The target is a DUF1330 domain-containing protein from Noviherbaspirillum pedocola, with the sequence: MPNAYVVGKISVKDERKWVEYRNQVPATIAPWGGEVVFRGKKASDFAKENPYTDIVVIRFPSIEAAKAWEASPAYQSIIPLRQEAAEVMLTAYQA

The starting binder is a 64-residue miniprotein: DPYLGLSDSQARRYVEVLEKVIAAGNPAARRMAEEFAESLEANIDKLSPEQREVLRKLKEILSR

Predicted structure:
């Protein structure tokens, strides 16, 4: 089964809440085989403007695992904190 | 309780994805379905009609 990648594009609103949220994410992805494989800050826009300044990429062993993670109670429960902390575009891609 | 905190639509969606992940052979998925069923069963007298249907579906999936 092909890996899936969840890409989060992030514009932080509240840094302390963002750290609090981010610190909880690893425990939510681990049961589904998820792994953070990249975190970064935008350095340049080469084509069209990307309004988000930060990126995270999470690899899952399948698209089904990524969807189960997103729907899980553990992740759903921290979404209110995420919404206070940042504007997030969260998208799953299948390899 | 994060399981009881799910809305009806969130609970339906989670059960649907759990069924697919179990069928795909994910090693953790069955345990996750068991945890959800256990939470609902522990609160059986307080379940909404949708939560009761979710519990019925979980038991069916777990019986496979």
């Amino acid at each position: 089964m092909p890996n899936a990648y969840v890409v989060g594009k992030i514009s932080v609103k509240d840094e302390r809440k963002w750290v609090e949220y981010r610190n909880q994410v690893p425990a939510t992805i681990a049961p589904w085989g998820g792994e953070v494989v990249f975190r970064g800050k935008k350095a340049s826009d080469f084509a069209k403007e990307n309004p988000y300044t930060d990126i995270v990429v999470i690899r899952f062993p399948s698209i089904e695992a990524a969807k189960a993670w997103e729907a899980s109670p553990a992740y759903q429960s921290i979404i209110p904190l995420r919404q206070e902390a940042a504007e997030v575009m969260l998208t799953a891609y299948q390899a | 309780d994060p399981y009881l905190g799910l809305s009806d639509s969130q609970a339906r969606r989670y059960v649907e994805v759990l069924e697919k992940v179990i069928a795909a052979g994910n090693p953790a998925a069955r345990r996750m379905a068991e945890e959800f069923a256990e939470s609902l069963e522990a609160n059986i007298d307080k379940l909404s009609p949708e939560q009761r249907e979710v519990l019925r579906k979980l038991k069916e999936i777990l019986s496979r």

The site combines a helical stretch of the target, from E64 to Q76, with loop residues that include P31 and W32. Target W32, A68, A71 and P73 offer nonpolar surface, while E64, K67, E70 and Q76 add charged and polar groups. The binder lays its first helix across this site, presenting Q10, R13, Y14, V17, L18 and V21, with further contacts from its N-terminal loop and second helix. All structures and binding effects described here are predictions, and nothing has been measured.

The first mutant, M32I, is level with the starting design by the score. Methionine at this position in the binder's second helix rests against target P31 and W32, whereas the shorter, branched isoleucine reaches only W32. Binder P2 also leaves target P73, and binder L6 leaves target Q76, at no evident cost. The starting design remains the running best.

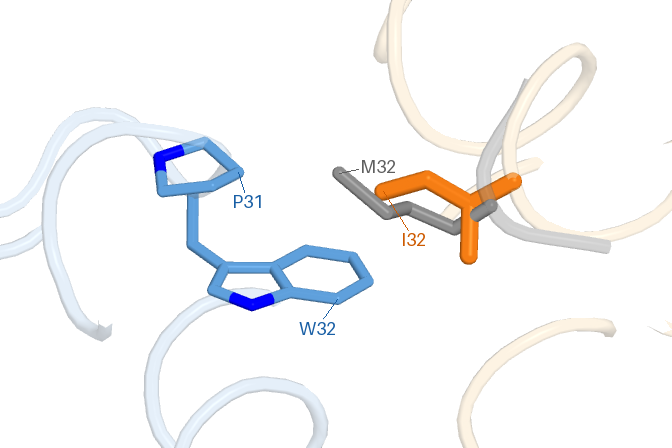
Binder mutation M32I beside target P31 and W32, with the old side chain in gray, the new one in orange and target residues in blue. These views use one predicted model apiece and draw its polar contacts as dashes; the text goes by what most predictions agree on, which may be fewer bonds.

K57R likewise leaves the score about where it was. It exchanges one positive side chain for another in the binder's third helix, where neither makes lasting contact with the target. The mutation is not kept.

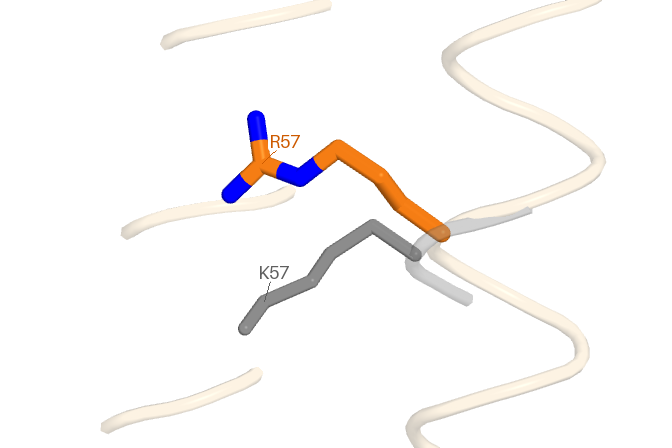
Binder mutation K57R, with no target residue near enough to be drawn.

With Y14F, the design is neither superior nor inferior by the score. Phenylalanine lies against target W32, A71, S72 and P73 just as tyrosine does, although binder A24 loses touch with target M1. The ring therefore seems to matter more than its hydroxyl. Tyrosine stays.

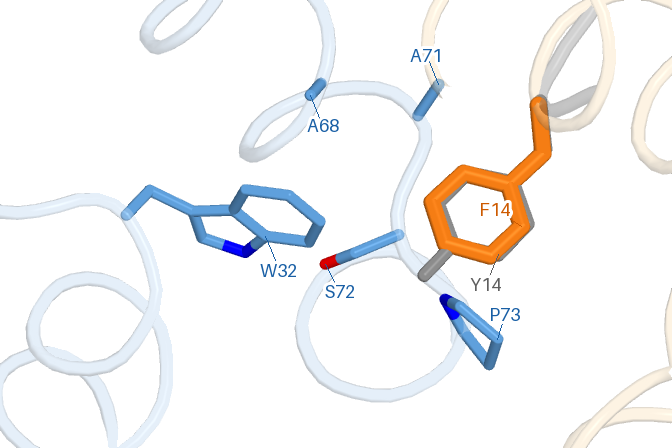
Binder mutation Y14F among target W32, A68, A71, S72 and P73.

Y3F is superior by the score and becomes the running best. Tyrosine in the binder's N-terminal loop leans on target P73, but phenylalanine has no settled partner. Binder L4 now meets P73, and binder P2 lets go of it. The benefit may come from this rearrangement of the loop, since no contact of the new ring accounts for it.

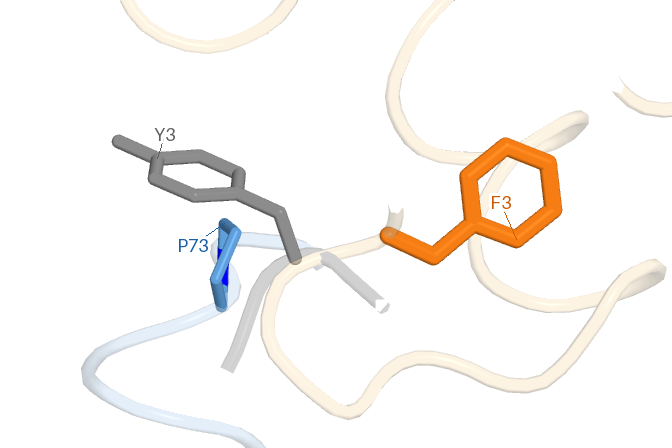
Binder mutation Y3F near target P73.

On this new background, L4H with Y14H is far inferior by the score. The leucine had covered target P73, and the tyrosine had spanned target W32, A71, S72 and P73; the mutant cannot be placed reliably on the target. Histidine is plausibly too polar for this patch, but the effects of the two mutations cannot be separated.

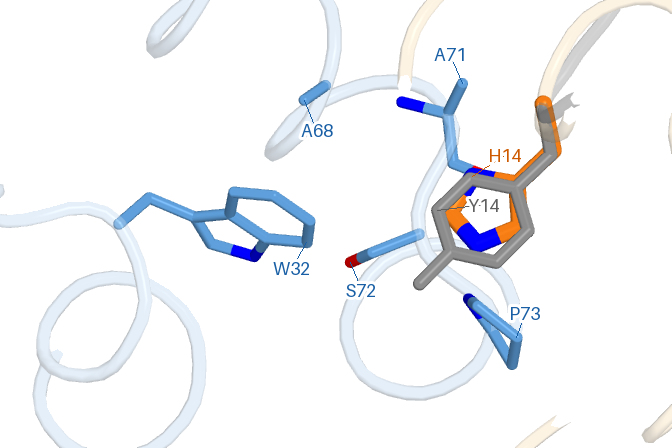
Binder mutation Y14H with target W32, A68, A71, S72 and P73.

V21L also proves far inferior to the running best by the score. Valine in the first helix fits against target W32 and E64, while the leucine mutant has no dependable binding geometry. Both side chains are hydrophobic, so shape is the likelier issue: leucine is longer and branches farther from the backbone.

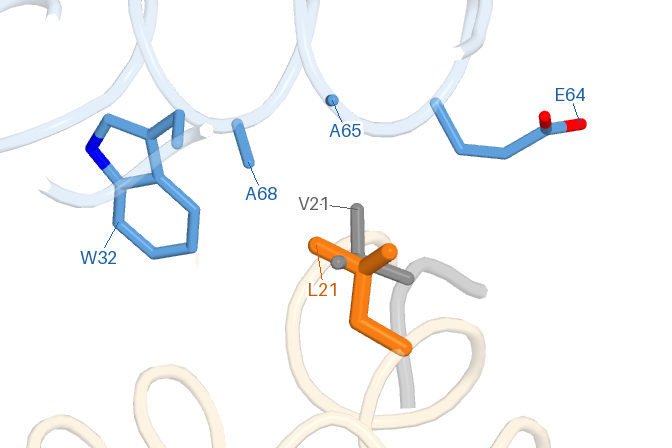
Binder mutation V21L with target W32, E64, A65 and A68.

Combining R13Y and V21Q gives a mutant that is inferior by the score. Tyrosine keeps the arginine's contact with target A71 but cannot replace its salt bridge to target E70. Glutamine still reaches target W32 but gives up E64. In the loop, binder P2 and F3 replace L4 against target P73. Either mutation could be responsible, although a longer side chain at position 21 evidently does not always prevent docking.

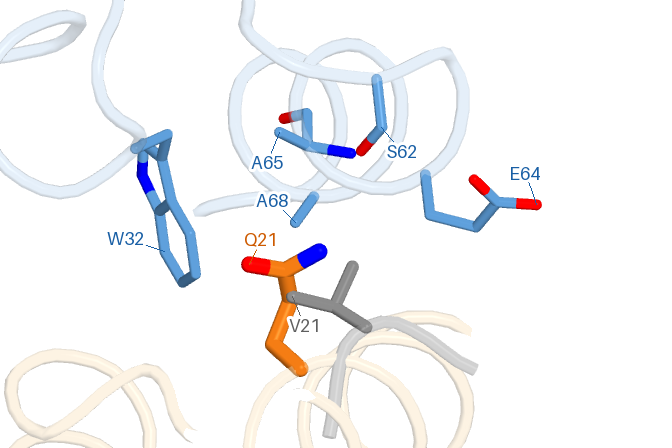
Binder mutation V21Q with target W32, S62, E64, A65 and A68.

By the score, K20P is inferior. Lysine only grazes target E64, whereas proline settles against it, and binder F3 takes over from L4 at target P73. Proline lacks a backbone amide hydrogen and tends to bend a helix, so strain in the first helix may outweigh the closer contact.

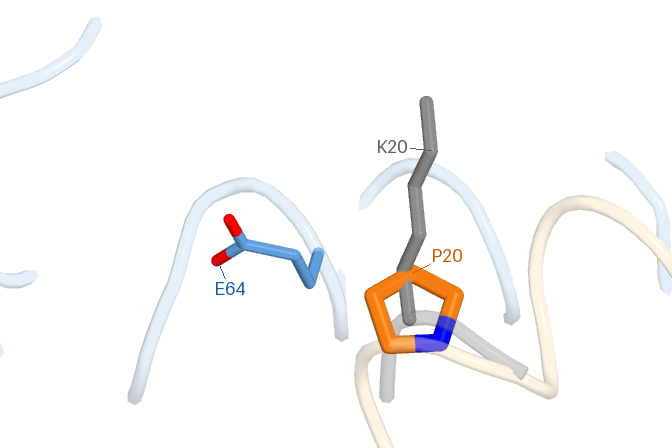
Binder mutation K20P beside target E64.

The V17F mutant is inferior by the score as well. Valine sits against target K67 and A68, where helix meets helix, and with phenylalanine the arrangement of the complex becomes uncertain. A reasonable inference is that the ring needs more room than this spot provides.

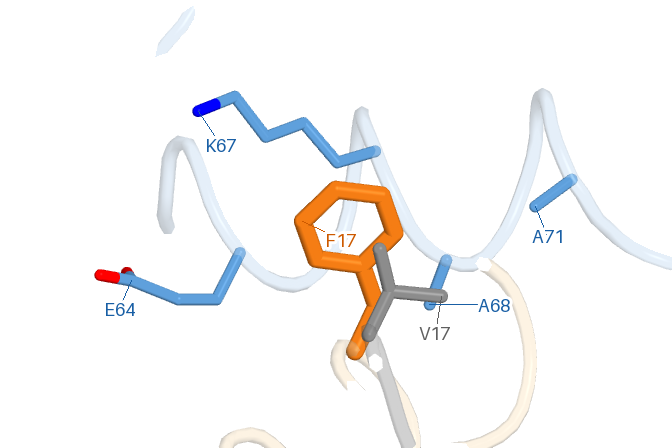
Binder mutation V17F with target E64, K67, A68 and A71.

V17Y together with V21R is far inferior by the score. Two compact valines, the first against target K67 and A68 and the second against target W32 and E64, give way to a large ring and a long charged chain. No trustworthy placement results. Crowding along the helix face is a plausible cause, though neither mutation is tested alone.

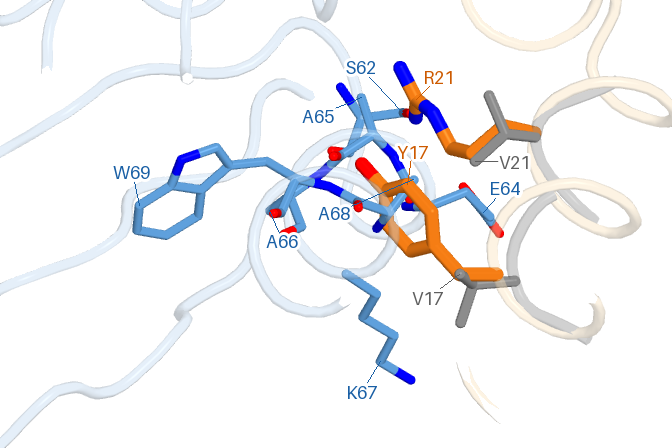
Binder mutations V17Y and V21R, laid onto the earlier design's pose, with target S62 and E64 through W69.

V17W, made alone, yields a design far inferior by the score. The valine's fit against target K67 and A68 is replaced by no well-defined interface. Phenylalanine and the still larger tryptophan have now each been unfavorable in isolation, tryptophan more so, which supports a size limit at this position.

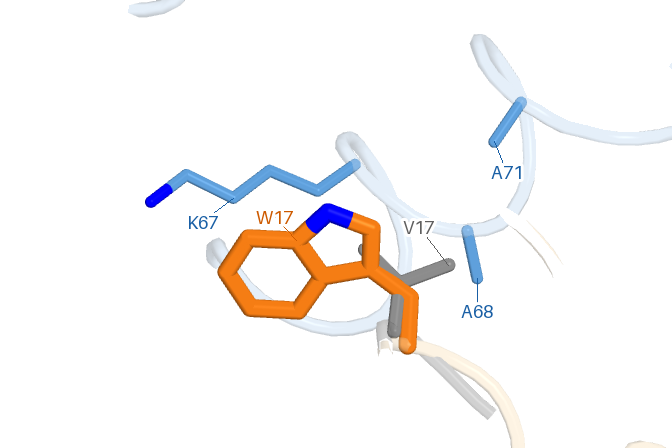
Binder mutation V17W with target K67, A68 and A71.

The score marks Y14K as far inferior. Tyrosine offers a broad, flat face to target W32, A71, S72 and P73, while the lysine mutant finds no convincing position. Since phenylalanine is tolerated here, the likely problem is the exchange of an aromatic ring for a flexible chain whose charge is costly to bury.

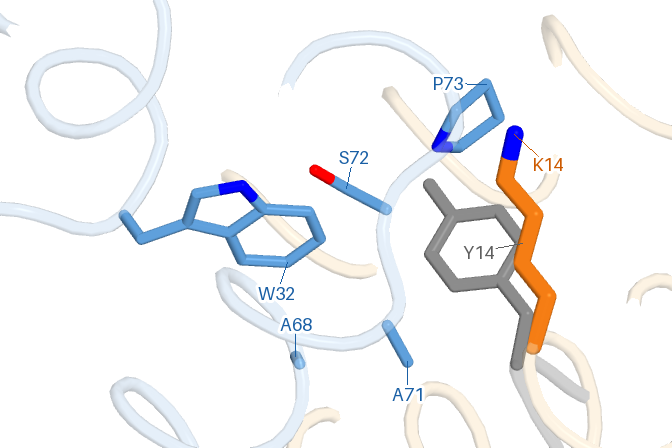
Binder mutation Y14K, laid onto the earlier design's pose, with target W32, A68, A71, S72 and P73.

K20Y comes out inferior by the score. The lysine makes only glancing contact with target E64, yet tyrosine in its place leaves the binding mode unresolved. So marginal a contact does not explain the result.

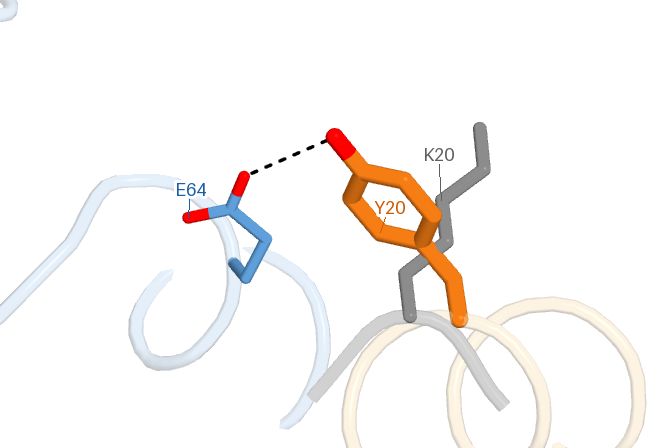
Binder mutation K20Y beside target E64.

The pair L6Y and L18V is far inferior by the score. In the running best, L6 in the binder's loop lies on target P73 and Q76, and L18 in its first helix touches target W32. The mutant's contacts cannot be assigned with confidence. Tyrosine may crowd the first spot, or valine may fall short of the second.

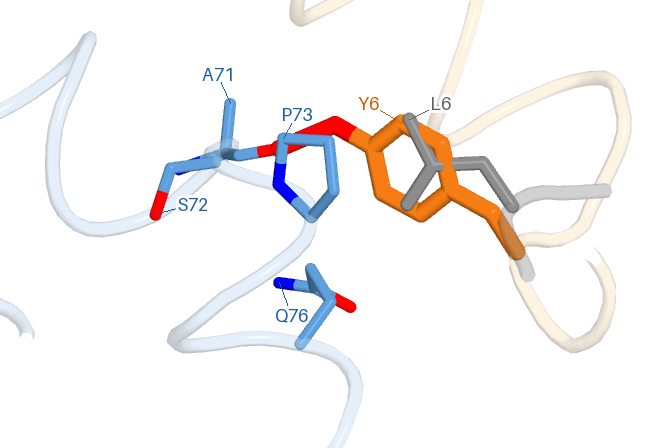
Binder mutation L6Y with target A71, S72, P73 and Q76.

When L6H is combined with N26D, the result is inferior by the score. Histidine puts a polar ring where leucine met target P73 and Q76. Binder N26, in the loop after the first helix, had formed a hydrogen bond to the backbone of target W32, and aspartate lacks the side-chain donor that such a bond may need. The mutant's placement is uncertain, so both explanations are tentative. The running best still carries only Y3F.

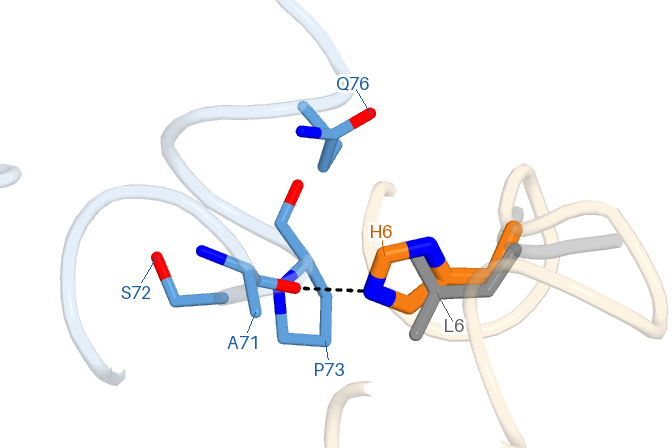
Binder mutation L6H with target A71, S72, P73 and Q76.

V17A is far superior by the score and joins Y3F in the running best. Alanine retains the contact with target A68 and gives up K67, while binder V21 gains a contact with target A65. A lone methyl group probably lets the two helices settle closer together. This reading also fits the aromatic replacements at position 17, all of which add bulk where space appears scarce.

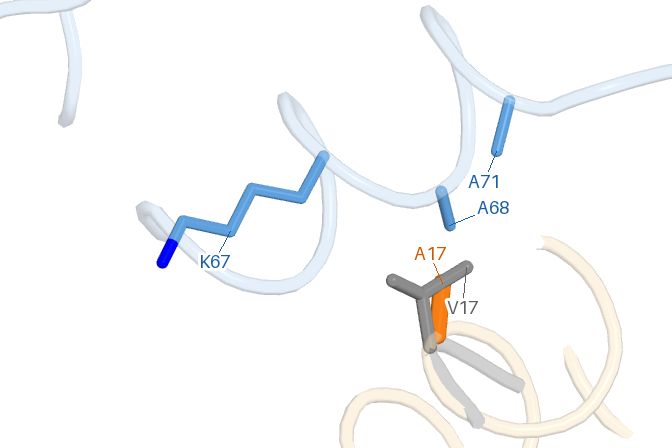
Binder mutation V17A with target K67, A68 and A71.

Against that running best, R13L is far inferior by the score. Arginine forms a salt bridge with target E70, whereas leucine merely brushes target A71, and binder V21 loses its contact with target A65. A shorter, uncharged side chain apparently offers little to replace the ion pair.

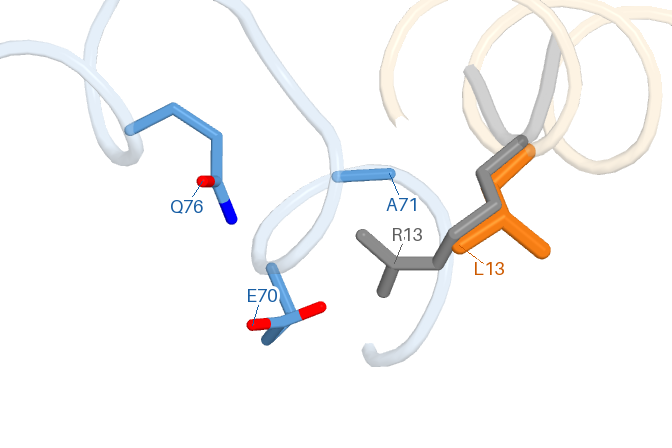
Binder mutation R13L with target E70, A71 and Q76.

Q10T and M32E together are superior by the score, and both are carried forward. Threonine in the first helix trades the glutamine's hydrogen bond to target Q76 for packing against target A71 and Q76. Glutamate in the second helix keeps the methionine's contact with target W32 but not with P31. Elsewhere, binder Y14 gains target A68, binder A17 gains target K67, and binder F3 replaces L4 at target P73, while binder V21 leaves target A65. The interface seems to reseat as a whole, and neither mutation can be credited alone.

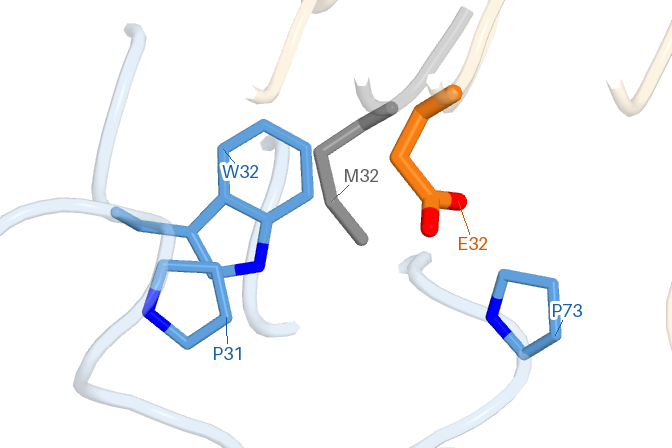
Binder mutation M32E with target P31, W32 and P73.

R13H makes the design far inferior by the score. The salt bridge to target E70 disappears, histidine scarcely reaches target A71, and binder L4 displaces F3 at target P73. Histidine is short and mostly neutral at physiological pH. Like tyrosine and leucine here, it lacks the arginine's combination of reach and charge, which probably explains the loss.

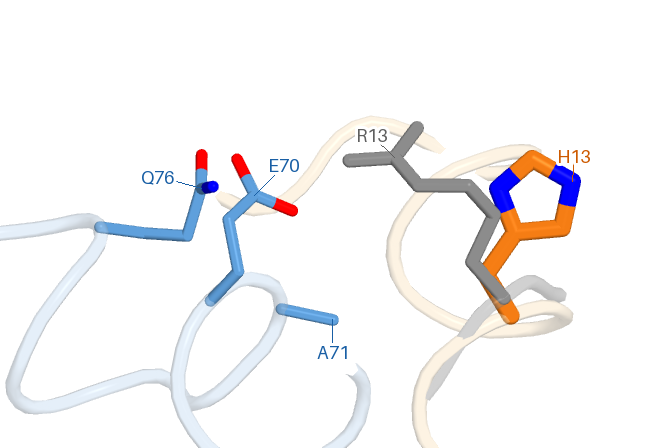
Binder mutation R13H with target E70, A71 and Q76.

The best design overall carries Y3F, Q10T, V17A and M32E: DPFLGLSDSTARRYVEALEKVIAAGNPAARREAEEFAESLEANIDKLSPEQREVLRKLKEILSR

It is far superior to the starting design by the score, and its interface is predicted with confidence.

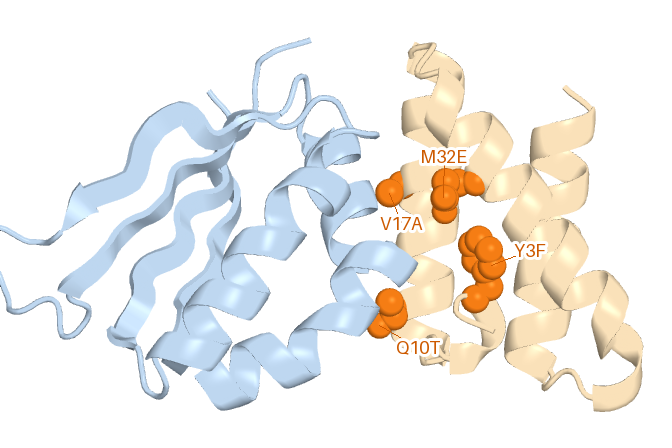
The whole final complex, with the target in pale blue, the binder in pale orange and the side chains that differ from the start as orange spheres.

For this target, the predictions favor a closely fitting helix with arginine at binder position 13 to pair with target E70, a tyrosine or phenylalanine ring at 14 to span target W32 and A71 through P73, and a small alanine at 17 against target K67 and A68. Compact valine is the preferred residue among those tried at 21, facing target W32 and E64.

Around this core, the modelled interface places binder F3 and L6 on target P73, binder T10 on target A71 and Q76, and binder K20 on target E64. Binder L18 and E32 meet target W32, while binder N26 hydrogen-bonds to the backbone of target P31 and binder A28 rests against that proline. The individual needs of these positions are less certain. The predictions argue against losing the salt bridge at binder position 13, putting lysine at 14, placing proline or tyrosine at 20, and adding bulk at 17 or 21.